Changing a nanobody against ribonuclease P protein

The target is the ribonuclease P protein component from the Patescibacteria group.

Target sequence: MIPKDKRLISKKDFSRVFSKGRIFHGRGLSAKICRNSLEFSRFGLVISTKVSKKAVLRNKARRRLRSIVGRLLPSIKGNQDVAILARKEVLDMTFEQIETSTIHLLEKVGLLKSGDQP

Starting nanobody, numbered sequentially rather than by an antibody scheme: QVQLQESGGGLVQAGGSLRLSCKASGIIKSYPHMTWYRQAPGKERELVALITSKKSYITVDSVKGRFTISRDNVQNTVYLEMNNLKPEDTAVYYCNAFDKESYQTYWGQGTQVTVSS

Predicted starting complex, target first:
């Protein structure tokens, strides 16, 4: 899960990311990204009724994305507010397909740490 | 499409080391992510380590400092060097490749790693 202090929660913060953020596309997912003044990055997961009218399906997709982002946090650079927007395709993807798409998207936006790990 | 073949698994005592290999039939330079996953009995498959074509690394906290991932684009091979192995590392280890152009992923057959106490 994503720790509470690393979640994009407030309406103001979401609005700033949506209005000023730069958008990047991947399979089943898009990311809007905007610099913040924090030492860490924050993540908001957007799964609207346009993805599915069934709350069960939206909640399943949200749970999968929270798990994926939460595990990747140690490998993610700071200073960015990120809204991850799901598209309908995500409902037809396996967990591992969503995971690899998320990683590809994070690399595309320049958020993955590089170099050797201890 | 690429075919992946894992090797290097086996039985090892706790504290020991193994080196897993994942040989690809295609050119791995074309795959921006090469990943090791593992699945322990009764558990869901989980990410262990990932390496990108630009040599960025991801390792999960449970193996950080003990496992190292690398890739050899000439041999079309990805390695997982596993040190200081623990019984909780016991699992089937799977290699995975992601193709950013087709968005397809490819899996190997898996290799068993068993760590005895």
């Amino acid at each position: 899960m994503i720790p509470k202090d690393k979640r994009l929660i407030s309406k103001k913060d979401f609005s700033r990311v949506f209005s000023k953020g730069r958008i990047f596309h991947g399979r089943g997912l898009s990311a809007k990204i905007c610099r913040n003044s924090l030492e860490f990055s924050r993540f908001g997961l957007v799964i609207s009724t346009k993805v599915s009218k069934k709350a069960v399906l939206r909640n399943k997709a949200r749970r999968r994305l929270r798990s994926i982002v939460g595990r990747l946090l140690p490998s993610i650079k700071g200073n960015q507010d990120v809204a991850i927007l799901a598209r309908k395709e995500v409902l037809d993807m396996t967990f591992e397909q969503i995971e690899t798409s998320t990683i590809h998207l994070l690399e595309k936006v320049g958020l993955l740490k590089s170099g050797d790990q201890p | 499409q690429v075919q992946l073949q894992e090797s290097g698994g086996g039985l090892v005592q706790a504290g020991g080391s193994l080196r897993l290999s994942c040989k690809a039939s295609g050119i791995i330079k074309s795959y921006p992510h090469m990943t090791w996953y593992r699945q322990a009995p009764g558990k869901e498959r989980e990410l262990v380590a990932l390496i990108t074509s630009k040599k960025s690394y991801i390792t999960v906290d449970s193996v950080k400092g003990r496992f190292t991932i690398s890739r050899d684009n000439v041999q079309n091979t990805v390695y997982l060097e596993m040190n200081n192995l623990k019984p909780e590392d016991t699992a089937v280890y799977y290699c995975n490749a992601f193709d950013k152009e087709s968005y397809q992923t490819y899996w190997g057959q898996g290799t068993q790693v068993t760590v005895s106490s």

All structures and binding effects described here are computed predictions, not measurements.

Q: Is the variant with H to T at position 33 and I to M at position 58 predicted to bind more poorly than the starting design?

A: Yes, more poorly. Originally, H33 in the binder's CDR1 rests on target I103 and H104 and hydrogen-bonds to E107, while I58 in CDR2 nestles against target L72, S75, I103 and L112. The variant cannot be placed reliably, so either change could be responsible. The starting design remains the current lead.

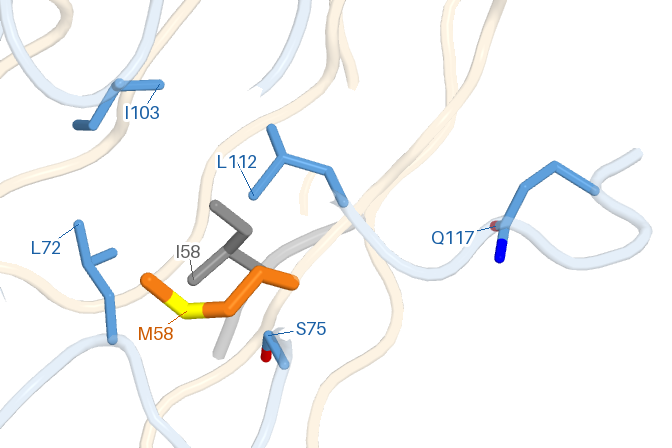
Binder I to M at position 58, with the old side chain gray, the new one orange, and target L72, S75, I103 and L112 blue. Only one of the repeated predictions is pictured each time, with dashes for its possible hydrogen bonds; some don't hold up in repeat predictions, and the text doesn't count them.

Q: With T to N at position 59 and K to L at position 100, does the binder retain less predicted affinity than the current lead?

A: Yes, it retains less. Binder T59 in CDR2 only grazes target S75, and binder K100 in CDR3 only grazes target H104. The variant has no dependable binding geometry, and such faint original contacts do not explain the loss.

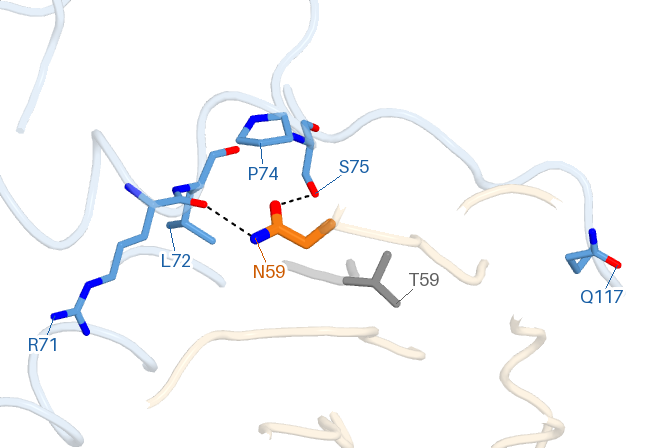
Binder T to N at position 59, near target R71, P74 and S75.

Q: Do L to I at position 50 and T to P at position 105 make a better or a worse binder?

A: A worse one is predicted, and its position on the target is uncertain. Binder L50 in CDR2 leans on target I103, while T105 in CDR3 brushes target Q97 and T100. Isoleucine branches nearer the backbone and proline restricts the backbone itself, so either might disturb the fit.

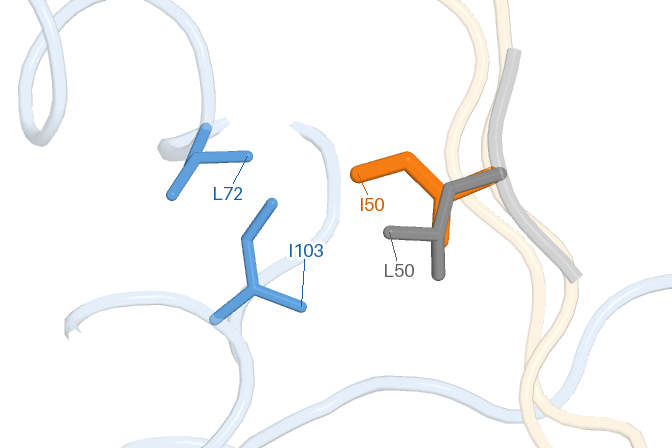
Binder L to I at position 50, near target L72 and I103.

Q: What do Y to K at position 103 and T to E at position 105 do to the interaction?

A: They loosen it greatly in the prediction. Binder Y103 in CDR3 lies against target G26 and R27 and hydrogen-bonds to R27 through the backbone. No reliable complex emerges, but charge is a plausible problem: the lysine could end up near target R27, and the glutamate near target E96.

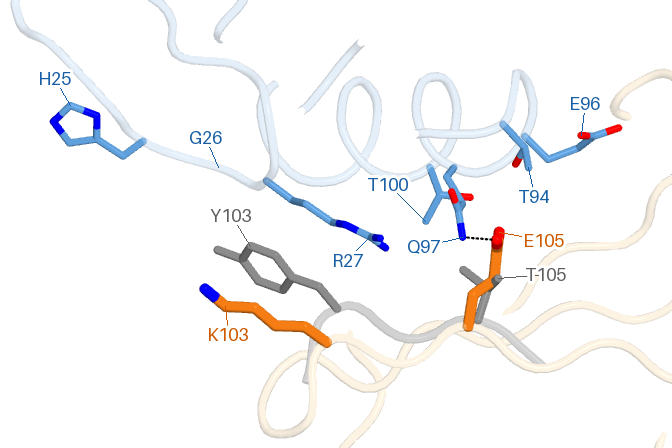
Binder Y to K at position 103 and T to E at position 105, near target R27, E96 and Q97.

Q: I need a binder at least as good as the current lead. Does K to N at position 54 with Y to D at position 103 clear that bar?

A: No, it is predicted to fall short. Binder K54 in CDR2 has only a glancing contact with target E107. Aspartate at 103 might seem a good partner for target R27, but it gives up the broad ring that lies there. With no trustworthy placement for the variant, that explanation is tentative.

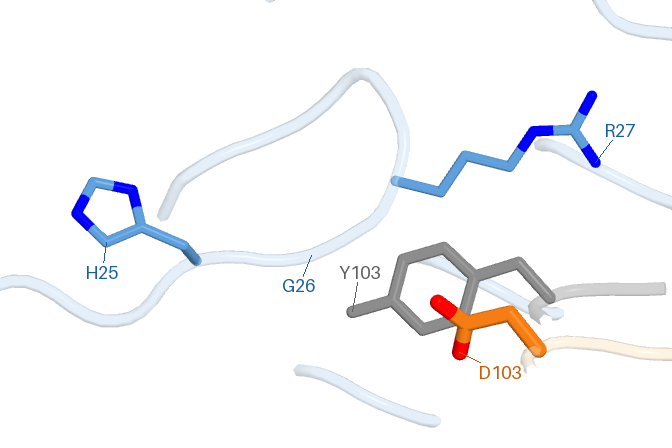
Binder Y to D at position 103, near target H25, G26 and R27.

Q: Is the variant with Y to P at position 57 and I to S at position 58 a poorer binder than the current lead?

A: Yes, a poorer one is expected, and how it would sit is unclear. In the lead, binder Y57 rests on G115 and Q117 in the target's tail. Proline has little reach, and serine is small and polar for the largely hydrophobic patch under I58, so both may give up useful contact.

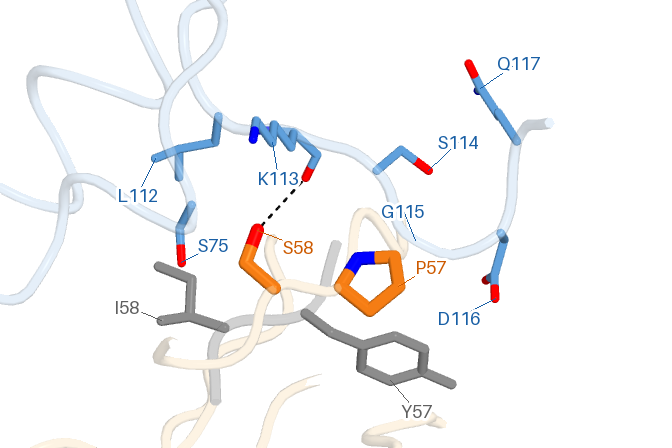
Binder Y to P at position 57 and I to S at position 58, near target S75, L112, G115 and Q117.

Q: With Y to F at position 103 and T to M at position 105, does the binder retain less affinity than the current lead?

A: No, it is predicted to hold more. Binder F103 keeps a ring against target G26 and R27, though without the backbone hydrogen bond. M105 settles against target E96 and Q97, where threonine made only light contact with the helix, so its longer side chain may be helping. Elsewhere, binder Y37 gains a hydrogen bond to target T100 and Y57 one to the target D116 backbone, while T52 loses its bond to target E107. Both changes enter the current lead.

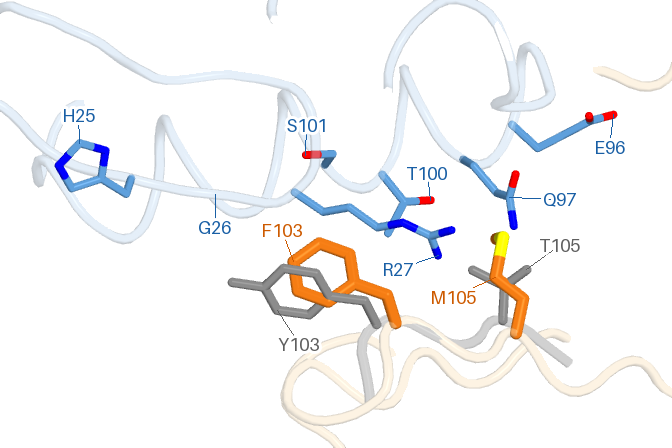
Binder Y to F at position 103 and T to M at position 105, near target G26, R27, E96 and Q97.

Q: Do L to M at position 50 and Y to R at position 57 make a better or a worse binder?

A: A better one, by prediction. Binder M50 rests on target I103 as leucine did, and R57 keeps the contact with target G115 but loses tyrosine's contacts with D116. The benefit may come from CDR2 settling differently: binder T52 regains its hydrogen bond to target E107, K54 leans on that same glutamate, and S56 meets target L112. Both changes carry forward.

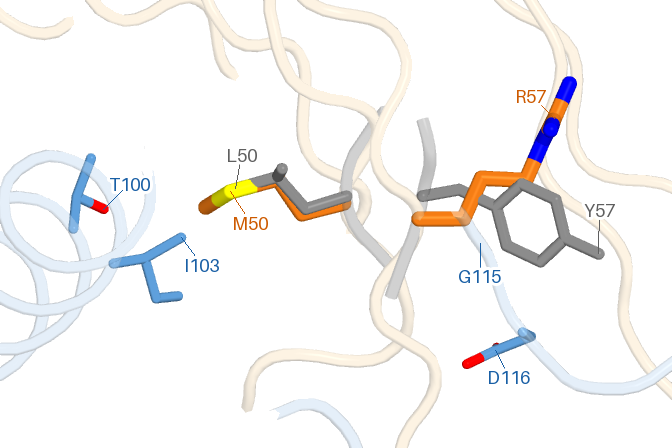
Binder L to M at position 50 and Y to R at position 57, near target I103, G115 and D116.

Q: What do I to V at position 58 and F to H at position 98 do to the interaction?

A: They loosen the modelled interaction sharply. The shorter binder V58 still touches target I103 and L112 but no longer reaches L72. In CDR3, the more polar H98 keeps phenylalanine's contact with target T100 and loses the one with H104. Thinner hydrophobic contact at either site could account for the drop.

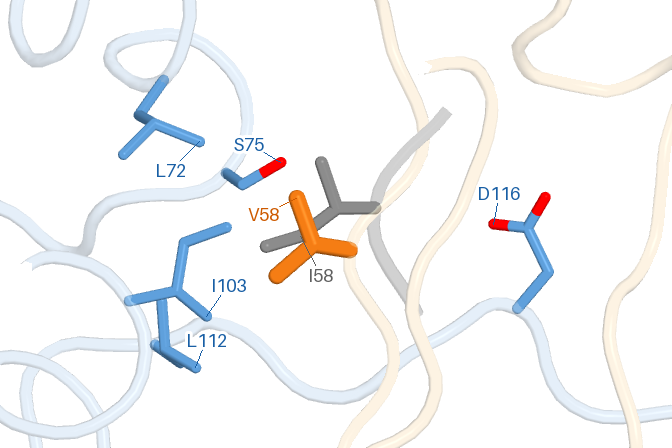
Binder I to V at position 58, near target L72, I103 and L112.

Q: Does K to R at position 54 with F to R at position 103 at least match the current lead?

A: No, its predicted binding falls short. Binder R54 rests on target E107 just as lysine does. Binder R103 still lies against target R27, but this brings two positive charges close together, the likelier cause of the loss. A hydrogen bond gained between binder Y37 and target E99 does not make up for it.

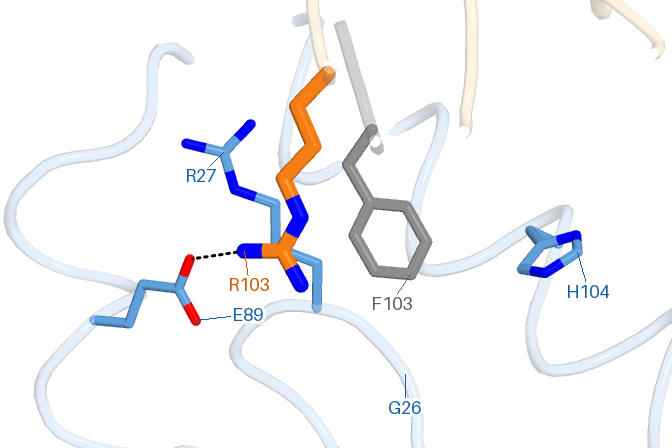
Binder F to R at position 103, near target G26, R27 and H104.

Q: Is the variant with S to Q at position 53 and S to A at position 56 a poorer binder than the current lead?

A: Yes, it is computed to be poorer. Binder position 53 in CDR2 only skims target E107 with either side chain. Binder S56 touches target L112 and hydrogen-bonds to the K113 backbone, whereas alanine, with no hydroxyl, merely brushes K113 and G115. Binder H33 also loses a hydrogen bond to target H104. These lost bonds may explain the result.

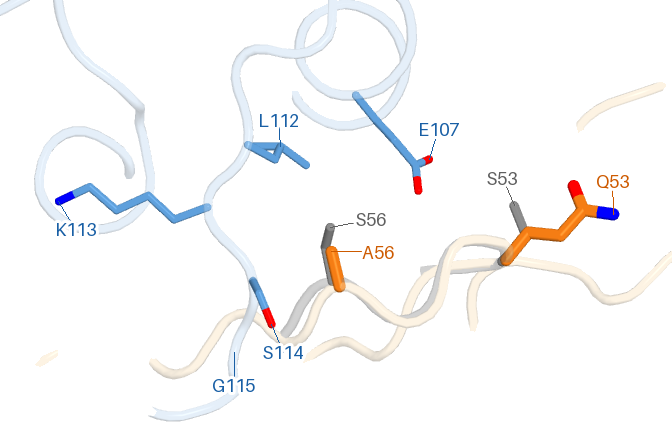
Binder S to Q at position 53 and S to A at position 56, near target E107, L112 and K113.

Q: With T to D at position 59 and F to Y at position 103, does the binder retain less affinity than the current lead?

A: No, its predicted affinity is about the same. Binder D59 loses threonine's hydrogen bond to target D116 and finds no stable partner. Binder Y103 adds contact with target G26 and restores the backbone bond to R27. The effects may cancel, or both may be small. The current lead is unchanged.

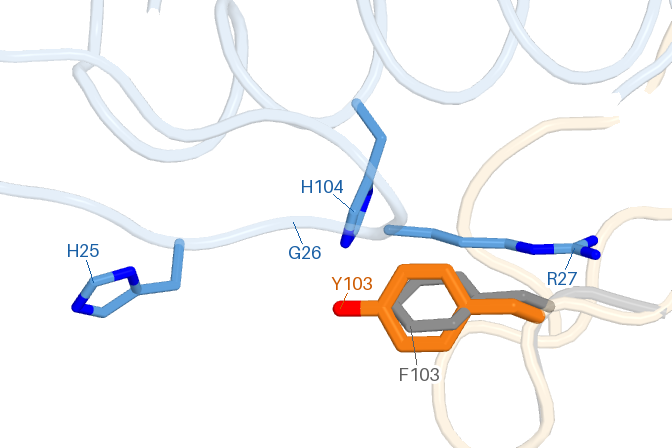
Binder F to Y at position 103, near target G26 and R27.

Q: Do K to R at position 55 and K to P at position 100 make a better or a worse binder?

A: The prediction is a better binder. The contacts do not show why: binder R55 in CDR2 loses lysine's faint touch on target S114, P100 has less contact with target H104 than lysine had, and binder S56 comes off target L112. Proline might steady CDR3, but that is conjecture. Both changes join the current lead.

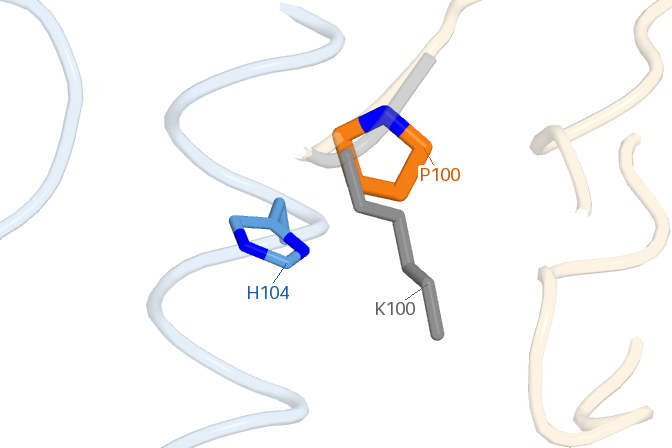
Binder K to P at position 100, near target H104.

Q: What do H to L at position 33 and T to Y at position 52 do to the interaction?

A: They are predicted to loosen it. Binder L33 cannot make histidine's hydrogen bond to target H104 and only grazes T100. The bulky Y52 covers target I103, E107 and L112 and bonds to the K113 backbone, but gives up threonine's hydrogen bond to E107. Binder K54 also leaves E107. The added surface apparently fails to replace the polar contacts with this helix.

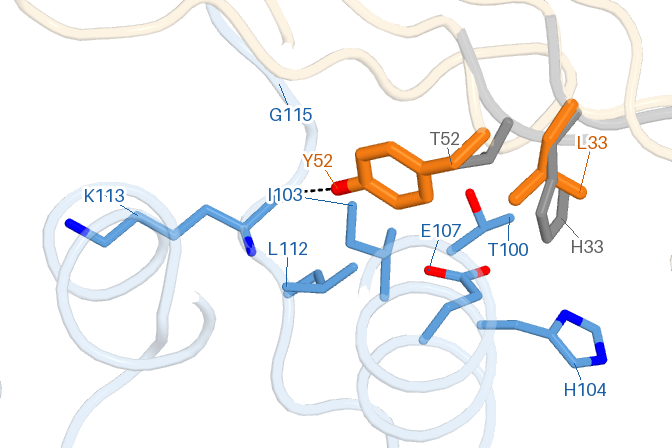
Binder H to L at position 33 and T to Y at position 52, near target H104, E107, L112 and K113.

Q: Is the variant with I to Y at position 58 and F to Y at position 103 at least as good as the current lead?

A: No, it falls far short in the prediction. Binder Y58 hydrogen-bonds to the target R71 backbone and touches L72 and S75, but abandons I103 and L112. Binder Y103 lies on target G26 and R27, as it did in a variant that matched its lead, so suspicion falls mainly on position 58. Gains between binder R57 and target D116 (a salt bridge) and between binder F98 and target H104 do not compensate.

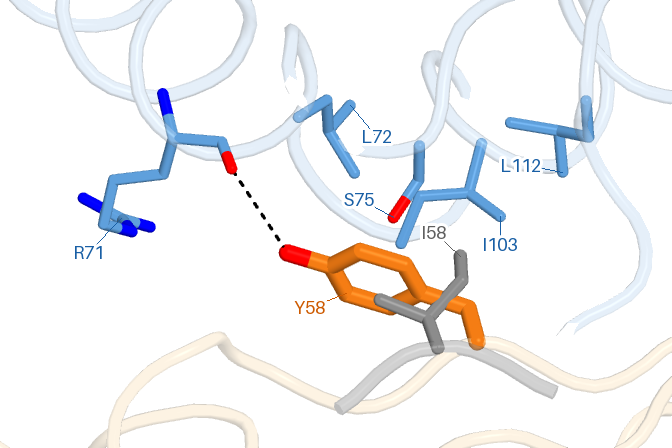
Binder I to Y at position 58, near target R71, L72, I103 and L112.

Q: Is the variant with R to K at position 55 and F to V at position 98 a poorer binder than the current lead?

A: No, it is predicted to be better. Binder position 55, back to its original lysine, has no lasting target contact either way. V98 keeps the contact with target T100, and binder F103 now reaches target T100 and H104, while M105 comes off T100. The smaller valine may leave room for that ring to settle against the helix. Both changes are kept.

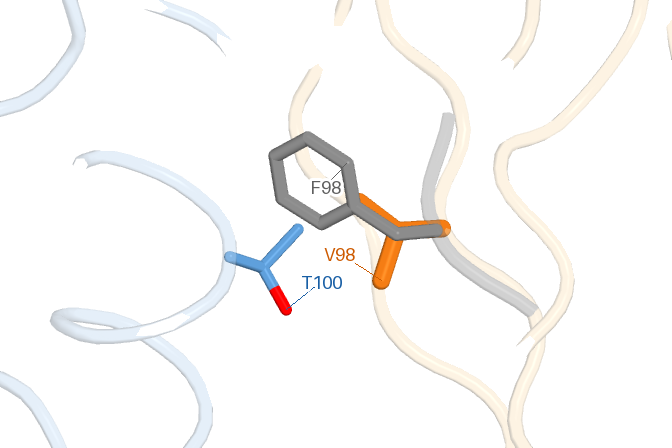
Binder F to V at position 98, near target T100.

Q: With S to G at position 53 and S to T at position 56, does the binder retain less affinity than the current lead?

A: Yes, it is expected to retain less. Binder G53 loses only a faint touch on target E107, while T56 keeps serine's hydrogen bond to E107 and adds contact with target L112. These contacts do not explain the loss, though glycine might make CDR2 too flexible.

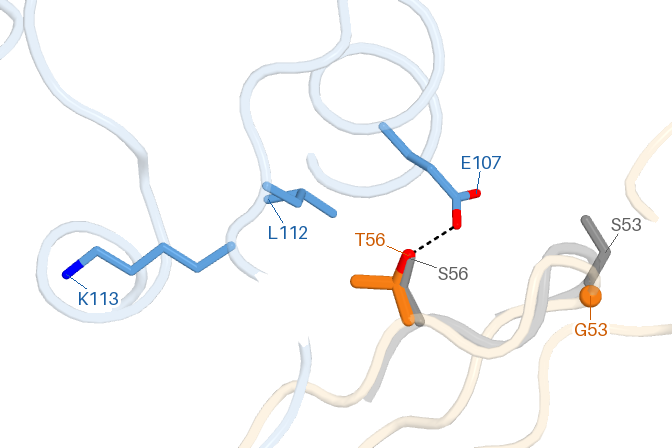
Binder S to G at position 53 and S to T at position 56, near target E107 and L112.

Q: Do R to H at position 57 and F to Q at position 103 make a better or a worse binder?

A: A much worse one is predicted. Binder R57 hydrogen-bonds to the target D116 backbone and rests on P118, whereas histidine touches only G115. Binder F103 spans target R27, T100, S101 and H104, whereas glutamine just brushes R27. The salt bridge from binder R45 to target E96 and the bond from S56 to target E107 also disappear, suggesting that the disturbance spreads across the interface.

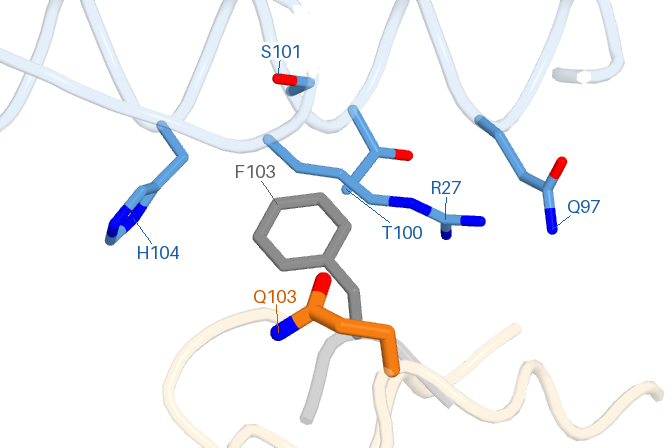
Binder F to Q at position 103, near target R27, T100, S101 and H104.

The best design overall is the current lead, which carries M50, R57, V98, P100, F103 and M105. It is predicted to bind far better than the starting design, with a confidently modelled interface.

Final sequence: QVQLQESGGGLVQAGGSLRLSCKASGIIKSYPHMTWYRQAPGKERELVAMITSKKSRITVDSVKGRFTISRDNVQNTVYLEMNNLKPEDTAVYYCNAVDPESFQMYWGQGTQVTVSS

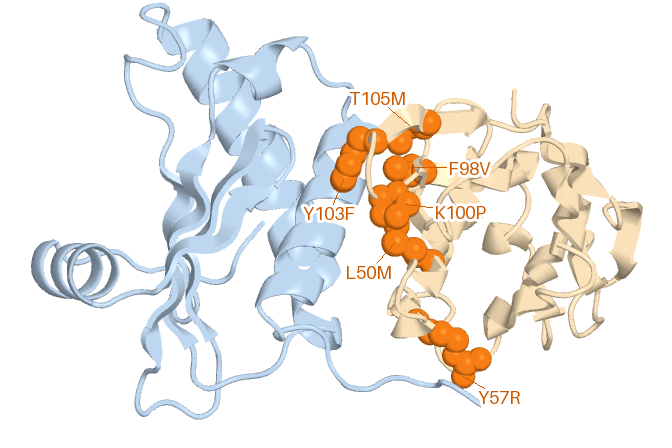
The final complex, with the target pale blue, the binder pale orange, and side chains that differ from the start as orange spheres.

What does this target want from a binder? Because changes come in pairs, single-position preferences are inferences. The predictions favor covering the target helix from E96 to E107 and the surfaces beside it. Hydrophobic contact comes from binder I58 on target L72, S75, I103 and L112, and from M50 on target I103. In CDR3, they favor an aromatic ring at 103 between target R27 and the helix, a compact valine at 98 on target T100, and methionine at 105 along target E96 and Q97. Binder P100 belongs to the favored design without a clear contact role.

The favored polar contacts are binder H33 to target H104, the small hydroxyl side chains of T52 and S56 to target E107, and the long R57 to the target's tail. From the binder's framework, Y37 hydrogen-bonds to target E99 and R45 forms a salt bridge with target E96.

The predictions argue against replacing I58, giving up the hydrogen bonds at binder positions 33, 52 and 56, or trading the ring at binder position 103 for a charged or amide side chain, especially a positive one beside target R27.